# An antibody against an HRDC domain: glutamates, exposed backbone and small greasy patches

Binding a surface rich in glutamate poses a chemical problem. Carboxylates are comfortable in water, so a binder that covers them must replace the hydrogen bonds it takes away, while also fitting the nonpolar side chains between them. The site here, on an HRDC domain-containing protein from Bacillota, mixed both kinds of chemistry across helices and loops. The binder was an antibody Fv.

Target sequence: MPIEDTPIYKELREYRIVKSREERIKAYYIYNNAQMEQIIAEMPETYGELMQIKGFADKNCSKYGDAIIDIVKKHK

Starting heavy and light chains: VH: EVKLVESGGGLVQPGGSLSLSCAASGFIFSYRSMTWVRQPPGKALEWLALIRNMFYGGTTEYSASVKGRFTISRDNSQSILYLQMNALRAEDSATYYCTRLVGRSGAMNYWGQGTTLTVSS VL: DIQMTQSPASLSVSVGETVTITCRATKNIDNKLAWYQQKQGRSPQLLVYAAKFLADGVPSRFSGSGSGTQFSLRINSLQSEDFGNYYCQHGKSFPLTFGGGTKLEIK

Residues are numbered sequentially along each chain, not by an antibody numbering scheme. All structures and outcomes here came from a computational model and remain unverified predictions. Each round made substitutions in the best design so far, called the reference, which was initially the starting antibody.

## The loops around target E42 and M43

Round 1 combined heavy-chain Y31F and N109F, and computed binding went down. In the reference, Y31 of CDR-H1 lay against target M43, while N109 of CDR-H3 only grazed target E49. Both substitutions removed polar groups, which may have been costly near an acidic surface. The variant could not be placed with confidence, however, so its contacts were unknown.

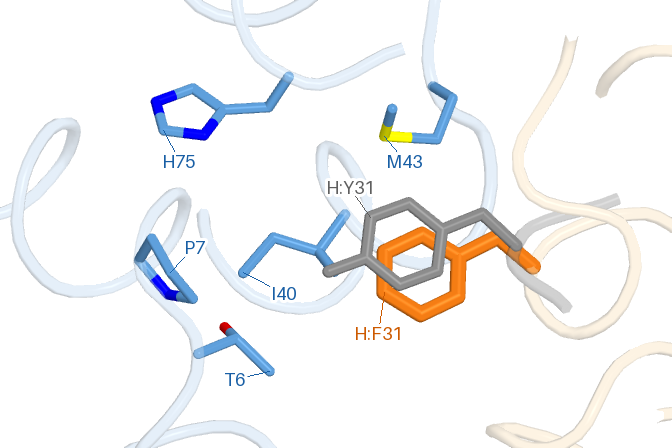
Heavy-chain Y31F near target I40, M43 and H75, with the old side chain gray, the new one orange and target residues blue, as in all close-ups. Throughout, dashed lines are the polar contacts of just the one model drawn; some don't hold up in repeat predictions, and the text doesn't count them.

Round 2 introduced heavy-chain R32S and R104H. Predicted binding was sharply reduced, and no reliable pose emerged. R32 of CDR-H1 had formed a salt bridge with target E45, packed against target M43 and hydrogen-bonded to its backbone. R104 of CDR-H3 had rested on target E42 and Q52, also bonding to E42 through its own backbone. Neither serine nor histidine offers arginine's reach or dependable positive charge.

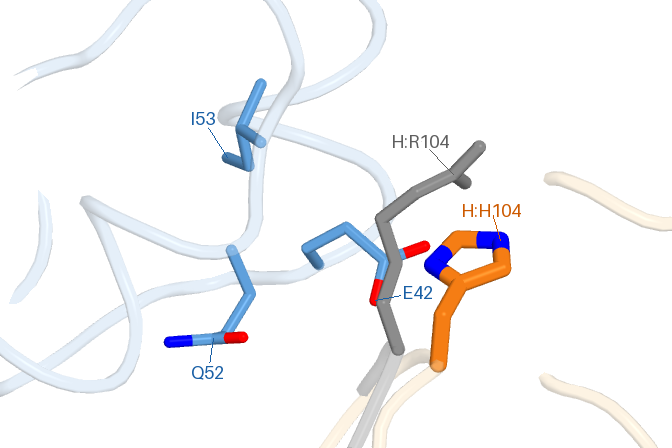
Heavy-chain R104H, overlaid on the reference pose, beside target E42, Q52 and I53.

With heavy-chain Y31A and R104S in round 3, the design was inferior by the score, and its position on the target was uncertain. Serine could in principle retain the backbone hydrogen bond at 104, but both replacements were much smaller. Lost packing against target M43, E42 and Q52 was a plausible cause.

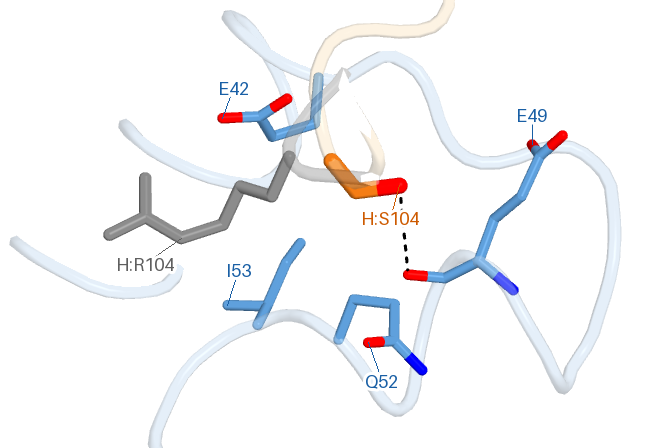
Heavy-chain R104S near target E42, E49 and Q52.

## The periphery, from target G48 to K76

Round 4 paired heavy-chain R32P with light-chain F53Y, and the modelled interface deteriorated badly, leaving no dependable pose. Proline cannot supply the salt bridge that R32 made with target E45, and it constrains the loop. Light-chain F53, in CDR-L2, had covered target G48 and M51, a nonpolar spot with no obvious partner for a hydroxyl. Either substitution could have contributed.

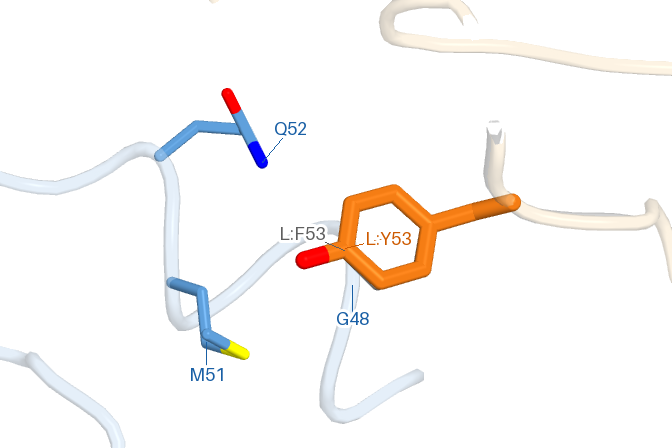
Light-chain F53Y, superimposed on the reference pose, by target G48, M51 and Q52.

Heavy-chain F27T and I28E followed in round 5, and computed binding fell steeply. In CDR-H1, I28 had leaned on target H75 and K76, with F27 just brushing K76. Glutamate might seem a natural partner for lysine, but no trustworthy pose supported that pairing. Exposed salt bridges often gain little, and removing the ring at 27 may have unsettled the loop.

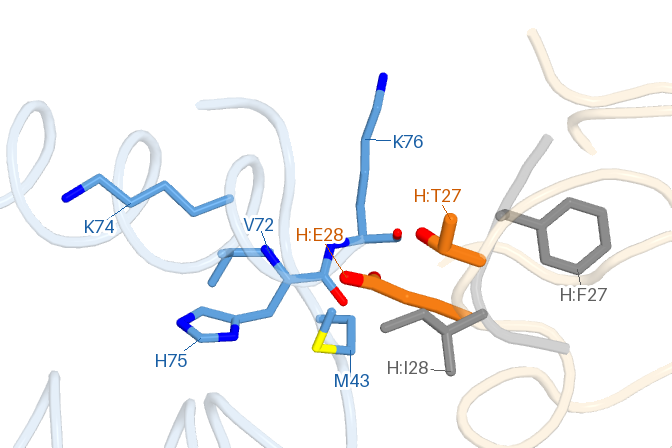
Heavy-chain I28E and F27T, laid onto the reference pose, near target K74, H75 and K76.

In round 6, heavy-chain R100E and light-chain A50Y reduced predicted binding. R100 of CDR-H3 had been a second salt-bridge partner for target E45, so glutamate would put like charges together. Light-chain A50, in CDR-L2, had sat against target Q52, where tyrosine might not fit. Without a secure pose, both explanations remained inferences.

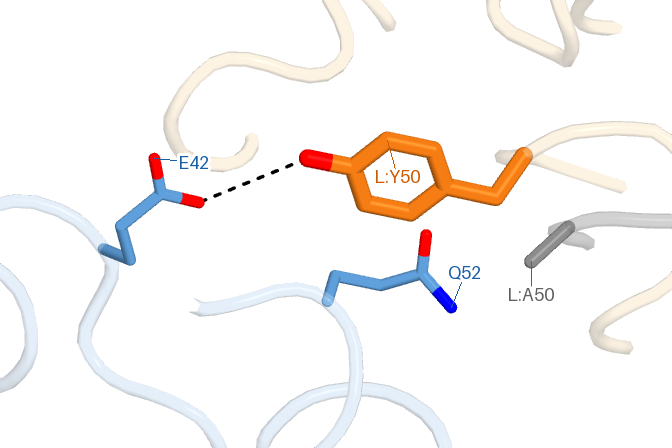
Light-chain A50Y with target E42 and Q52.

Round 7 tried heavy-chain F27L with light-chain F53I, which proved inferior by the score and gave an uncertain placement. Both substitutions kept hydrophobic character but removed a ring. Because glycine has no side chain, target G48 offered a flat surface that phenylalanine may have covered better than branched isoleucine.

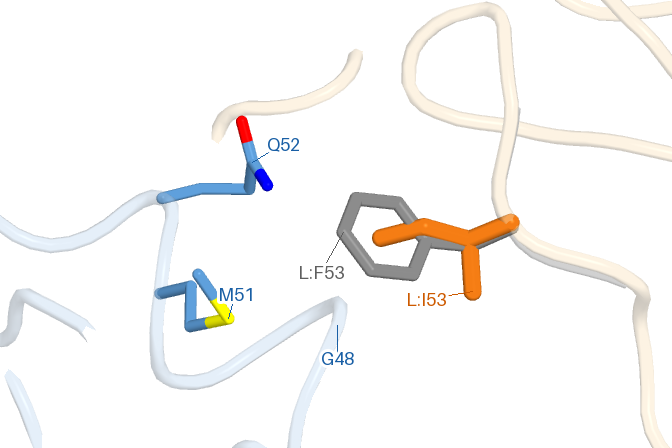
Light-chain F53I, overlaid on the reference pose, near target G48 and M51.

Round 8 brought heavy-chain R32Y together with F55L. The modelled interface deteriorated severely, and the model settled on no convincing arrangement. F55 of CDR-H2 had spanned target I3, T6, I40 and A41, a largely nonpolar patch that leucine would cover less fully. Tyrosine at 32 offered bulk but no charge. All three replacements of R32 had accompanied large predicted losses, suggesting that its chemistry mattered, although none was tested alone.

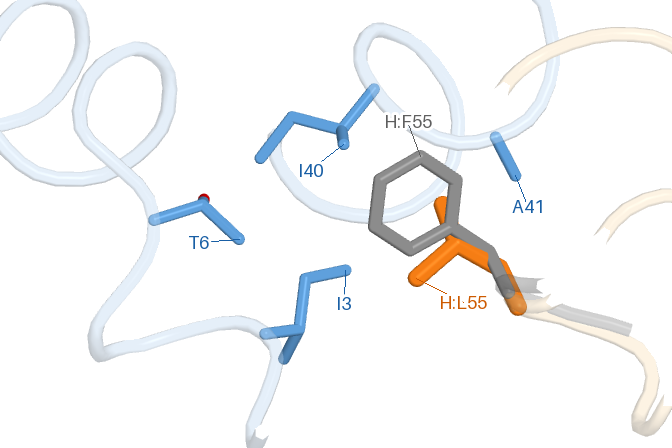
Heavy-chain F55L, superimposed on the reference pose, with target I3, T6, I40 and A41.

## CDR-H3 and the edge of CDR-H1

Heavy-chain G103S stood alone in round 9, and computed binding went down. The CDR-H3 glycine had made only glancing contact with target E42, and the serine variant had no well-defined pose. The contacts did not explain the loss.

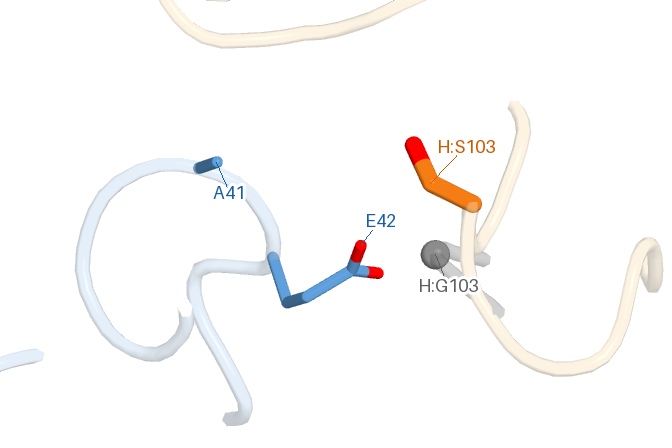
Heavy-chain G103S near target A41 and E42.

Round 10 made the single substitution heavy-chain N109R, and predicted binding was reduced. N109 had scarcely reached target E49. Arginine might have been expected to pair with that glutamate, but the model produced no credible complex. Adding positive charge near an acid was evidently not enough.

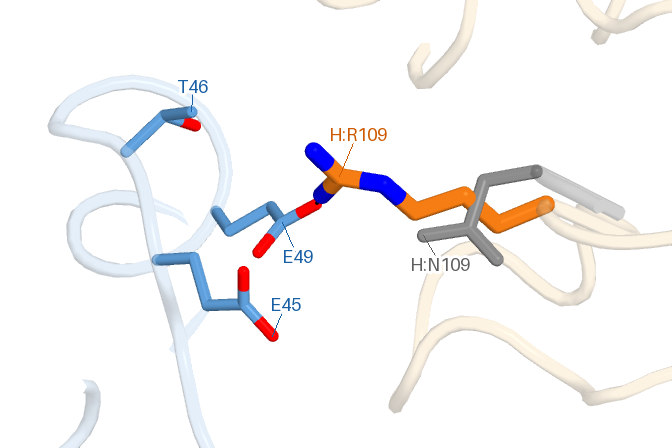
Heavy-chain N109R near target E45, T46 and E49.

For round 11, heavy-chain F27Y was combined with I28A. The result was inferior by the score, again with an unresolved pose. Alanine would offer target H75 and K76 less surface than isoleucine had, while tyrosine added a hydroxyl to a ring that hardly met the target. Their effects could not be separated.

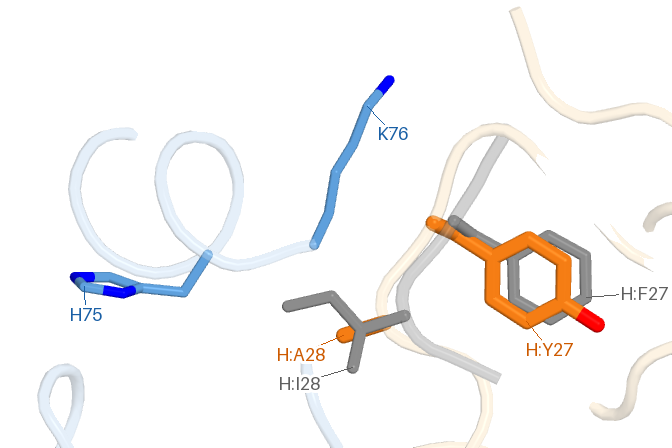
Heavy-chain I28A and F27Y beside target H75 and K76.

## CDR-H2 and CDR-H3 at target A41 and E42

Round 12 introduced heavy-chain F29L and Y56R, and computed binding went up. Y56 of CDR-H2 had packed on target A41 and hydrogen-bonded to target E42. R56 kept the packing and turned the polar contact into a salt bridge. That was the likelier source of the gain, since CDR-H1 position 29 made no lasting target contact before or after, though an indirect effect remained possible. Both substitutions entered the reference.

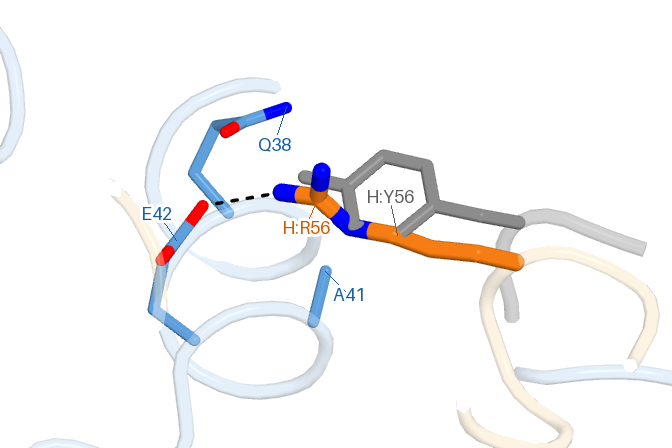
Heavy-chain Y56R with target Q38, A41 and E42.

In round 13, heavy-chain G103F greatly improved predicted binding and was carried forward. Like glycine, the phenylalanine only skimmed target E42, so its own contacts did not account for the gain. Elsewhere, heavy-chain R56 acquired a hydrogen bond to the backbone of target A41, and heavy-chain R104 began packing on target I53. The ring may have helped position its neighbours in a way that serine, tested before R56 was present, could not.

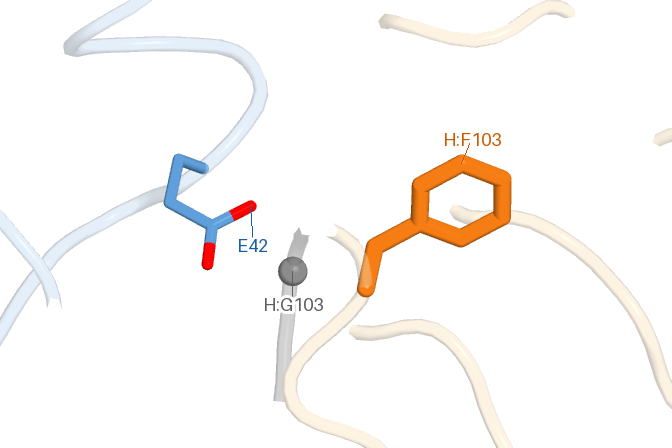
Heavy-chain G103F beside target E42.

Round 14 combined heavy-chain F103K with light-chain F53Y. Computed binding dropped sharply, and the pose became unreliable. Lysine placed a charge near target E42 but gave up whatever support the ring had provided. The tyrosine again brought a hydroxyl toward target G48 and M51, and again its effect was not isolated.

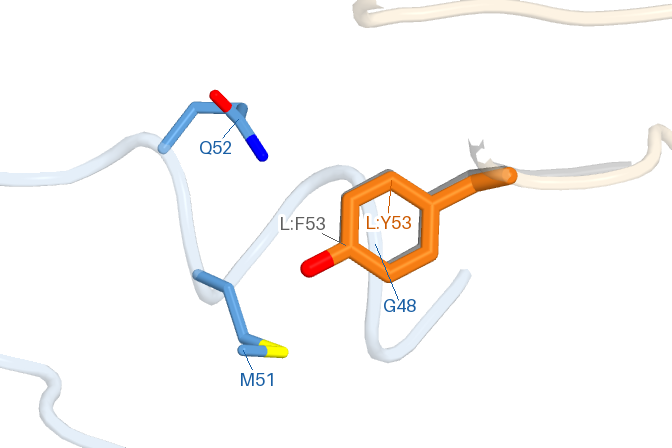
Light-chain F53Y, laid onto the reference pose, next to target G48, M51 and Q52.

## Contacts along the target backbone

With heavy-chain I28T and V102L in round 15, the modelled interface improved, and the pair joined the reference. I28, by then packing only on target K76, gave way to a threonine that hydrogen-bonded to the K76 backbone. Its hydroxyl offered a donor that the alanine and glutamate side chains lacked. In CDR-H3, L102 packed on target E49 as valine had.

Backbone hydrogen bonds also appeared from heavy-chain R32 to target E42 and from light-chain framework Y49 to target E49, while heavy-chain R104 lost its contact with target I53. Neither substitution could claim the gain alone.

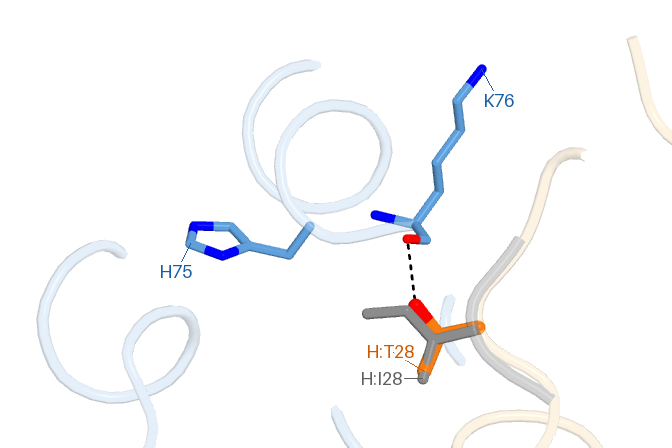
Heavy-chain I28T near target H75 and K76.

Round 16 tested heavy-chain F103K and R104T, a pair far inferior by the score. K103 packed on target A41 and bonded to target E42 through its own backbone, without forming a salt bridge. T104 hydrogen-bonded to E42 through both backbone and side chain and packed on target Q52, but lacked the bond R104 had by then made to the Q52 backbone. Meanwhile, heavy-chain F55 and R56 lost their contacts with A41. The new contacts seemed to come at the expense of CDR-H2's fit.

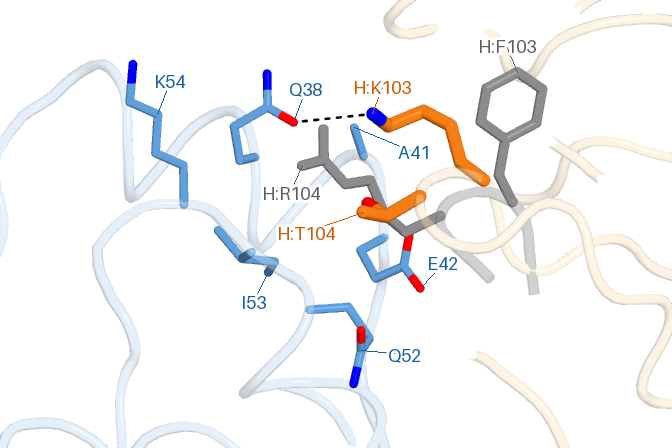
Heavy-chain R104T and F103K among target A41, E42, Q52 and I53.

Round 17 paired heavy-chain R56M with light-chain N31S, and predicted binding was greatly reduced. Methionine still packed on target A41 but lost the hydrogen bond to its backbone and the salt bridge to target E42. In CDR-L1, the shorter serine no longer held target Q52, to which N31 had hydrogen-bonded, and light-chain A50 lost contact with Q52 too. A new bond from the heavy-chain F103 backbone to E42 did not compensate.

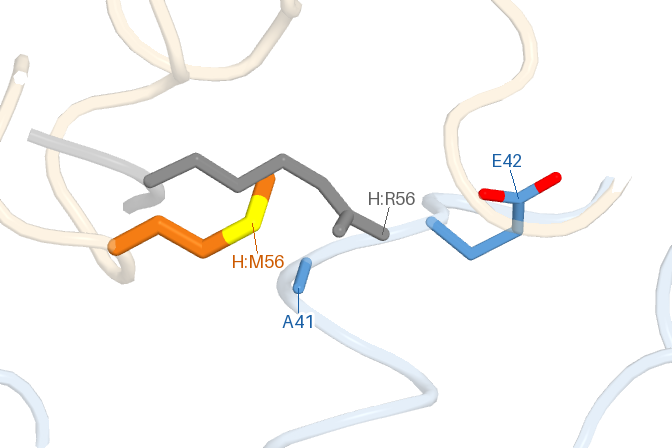
Heavy-chain R56M beside target A41 and E42.

## What the target wants from a binder

The best design came from round 15 and carried heavy-chain I28T, F29L, Y56R, V102L and G103F. Its interface was modelled with confidence, and its predicted binding was far better than the starting antibody's.

Final heavy and light chains: VH: EVKLVESGGGLVQPGGSLSLSCAASGFTLSYRSMTWVRQPPGKALEWLALIRNMFRGGTTEYSASVKGRFTISRDNSQSILYLQMNALRAEDSATYYCTRLLFRSGAMNYWGQGTTLTVSS VL: DIQMTQSPASLSVSVGETVTITCRATKNIDNKLAWYQQKQGRSPQLLVYAAKFLADGVPSRFSGSGSGTQFSLRINSLQSEDFGNYYCQHGKSFPLTFGGGTKLEIK

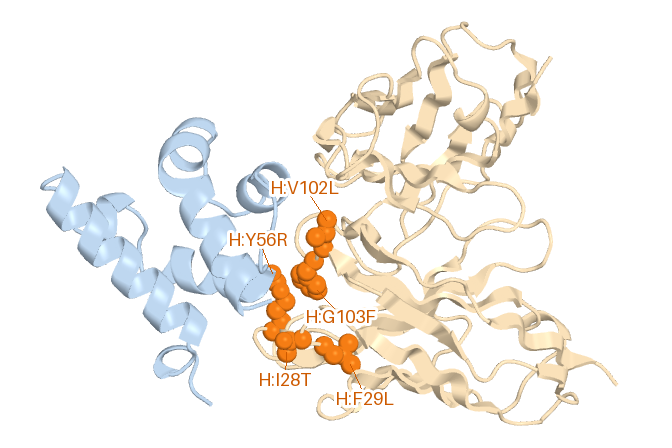
The whole final complex, with the target pale blue, the binder pale orange and side chains that differ from the start as orange spheres.

The predictions favored arginines that met the target's glutamates directly: heavy-chain R32 and R100 at target E45, and heavy-chain R56 at target E42, with heavy-chain R104 packed alongside. They also favored hydrogen bonds to the target's backbone, from heavy-chain N53 and R56 to A41, R32 to E42 and M43, R104 to Q52, and T28 to K76. On the light chain, Y49 bonded to target T46 and E49, while N31 and a small A50 held target Q52.

The preferred nonpolar contacts were heavy-chain F55 on target I40 and A41, light-chain F53 on target G48 and M51, and an aliphatic heavy-chain residue 102 on target E49. Phenylalanine at heavy-chain 103 gave the only gain traceable to one substitution, despite little direct contact.

The model's preferences argued against removing the interface arginines, shrinking those rings, facing target E45 with an acid, or adding positive charge merely because a glutamate lay nearby. Most of these warnings came from paired substitutions, so they were less certain for any single position.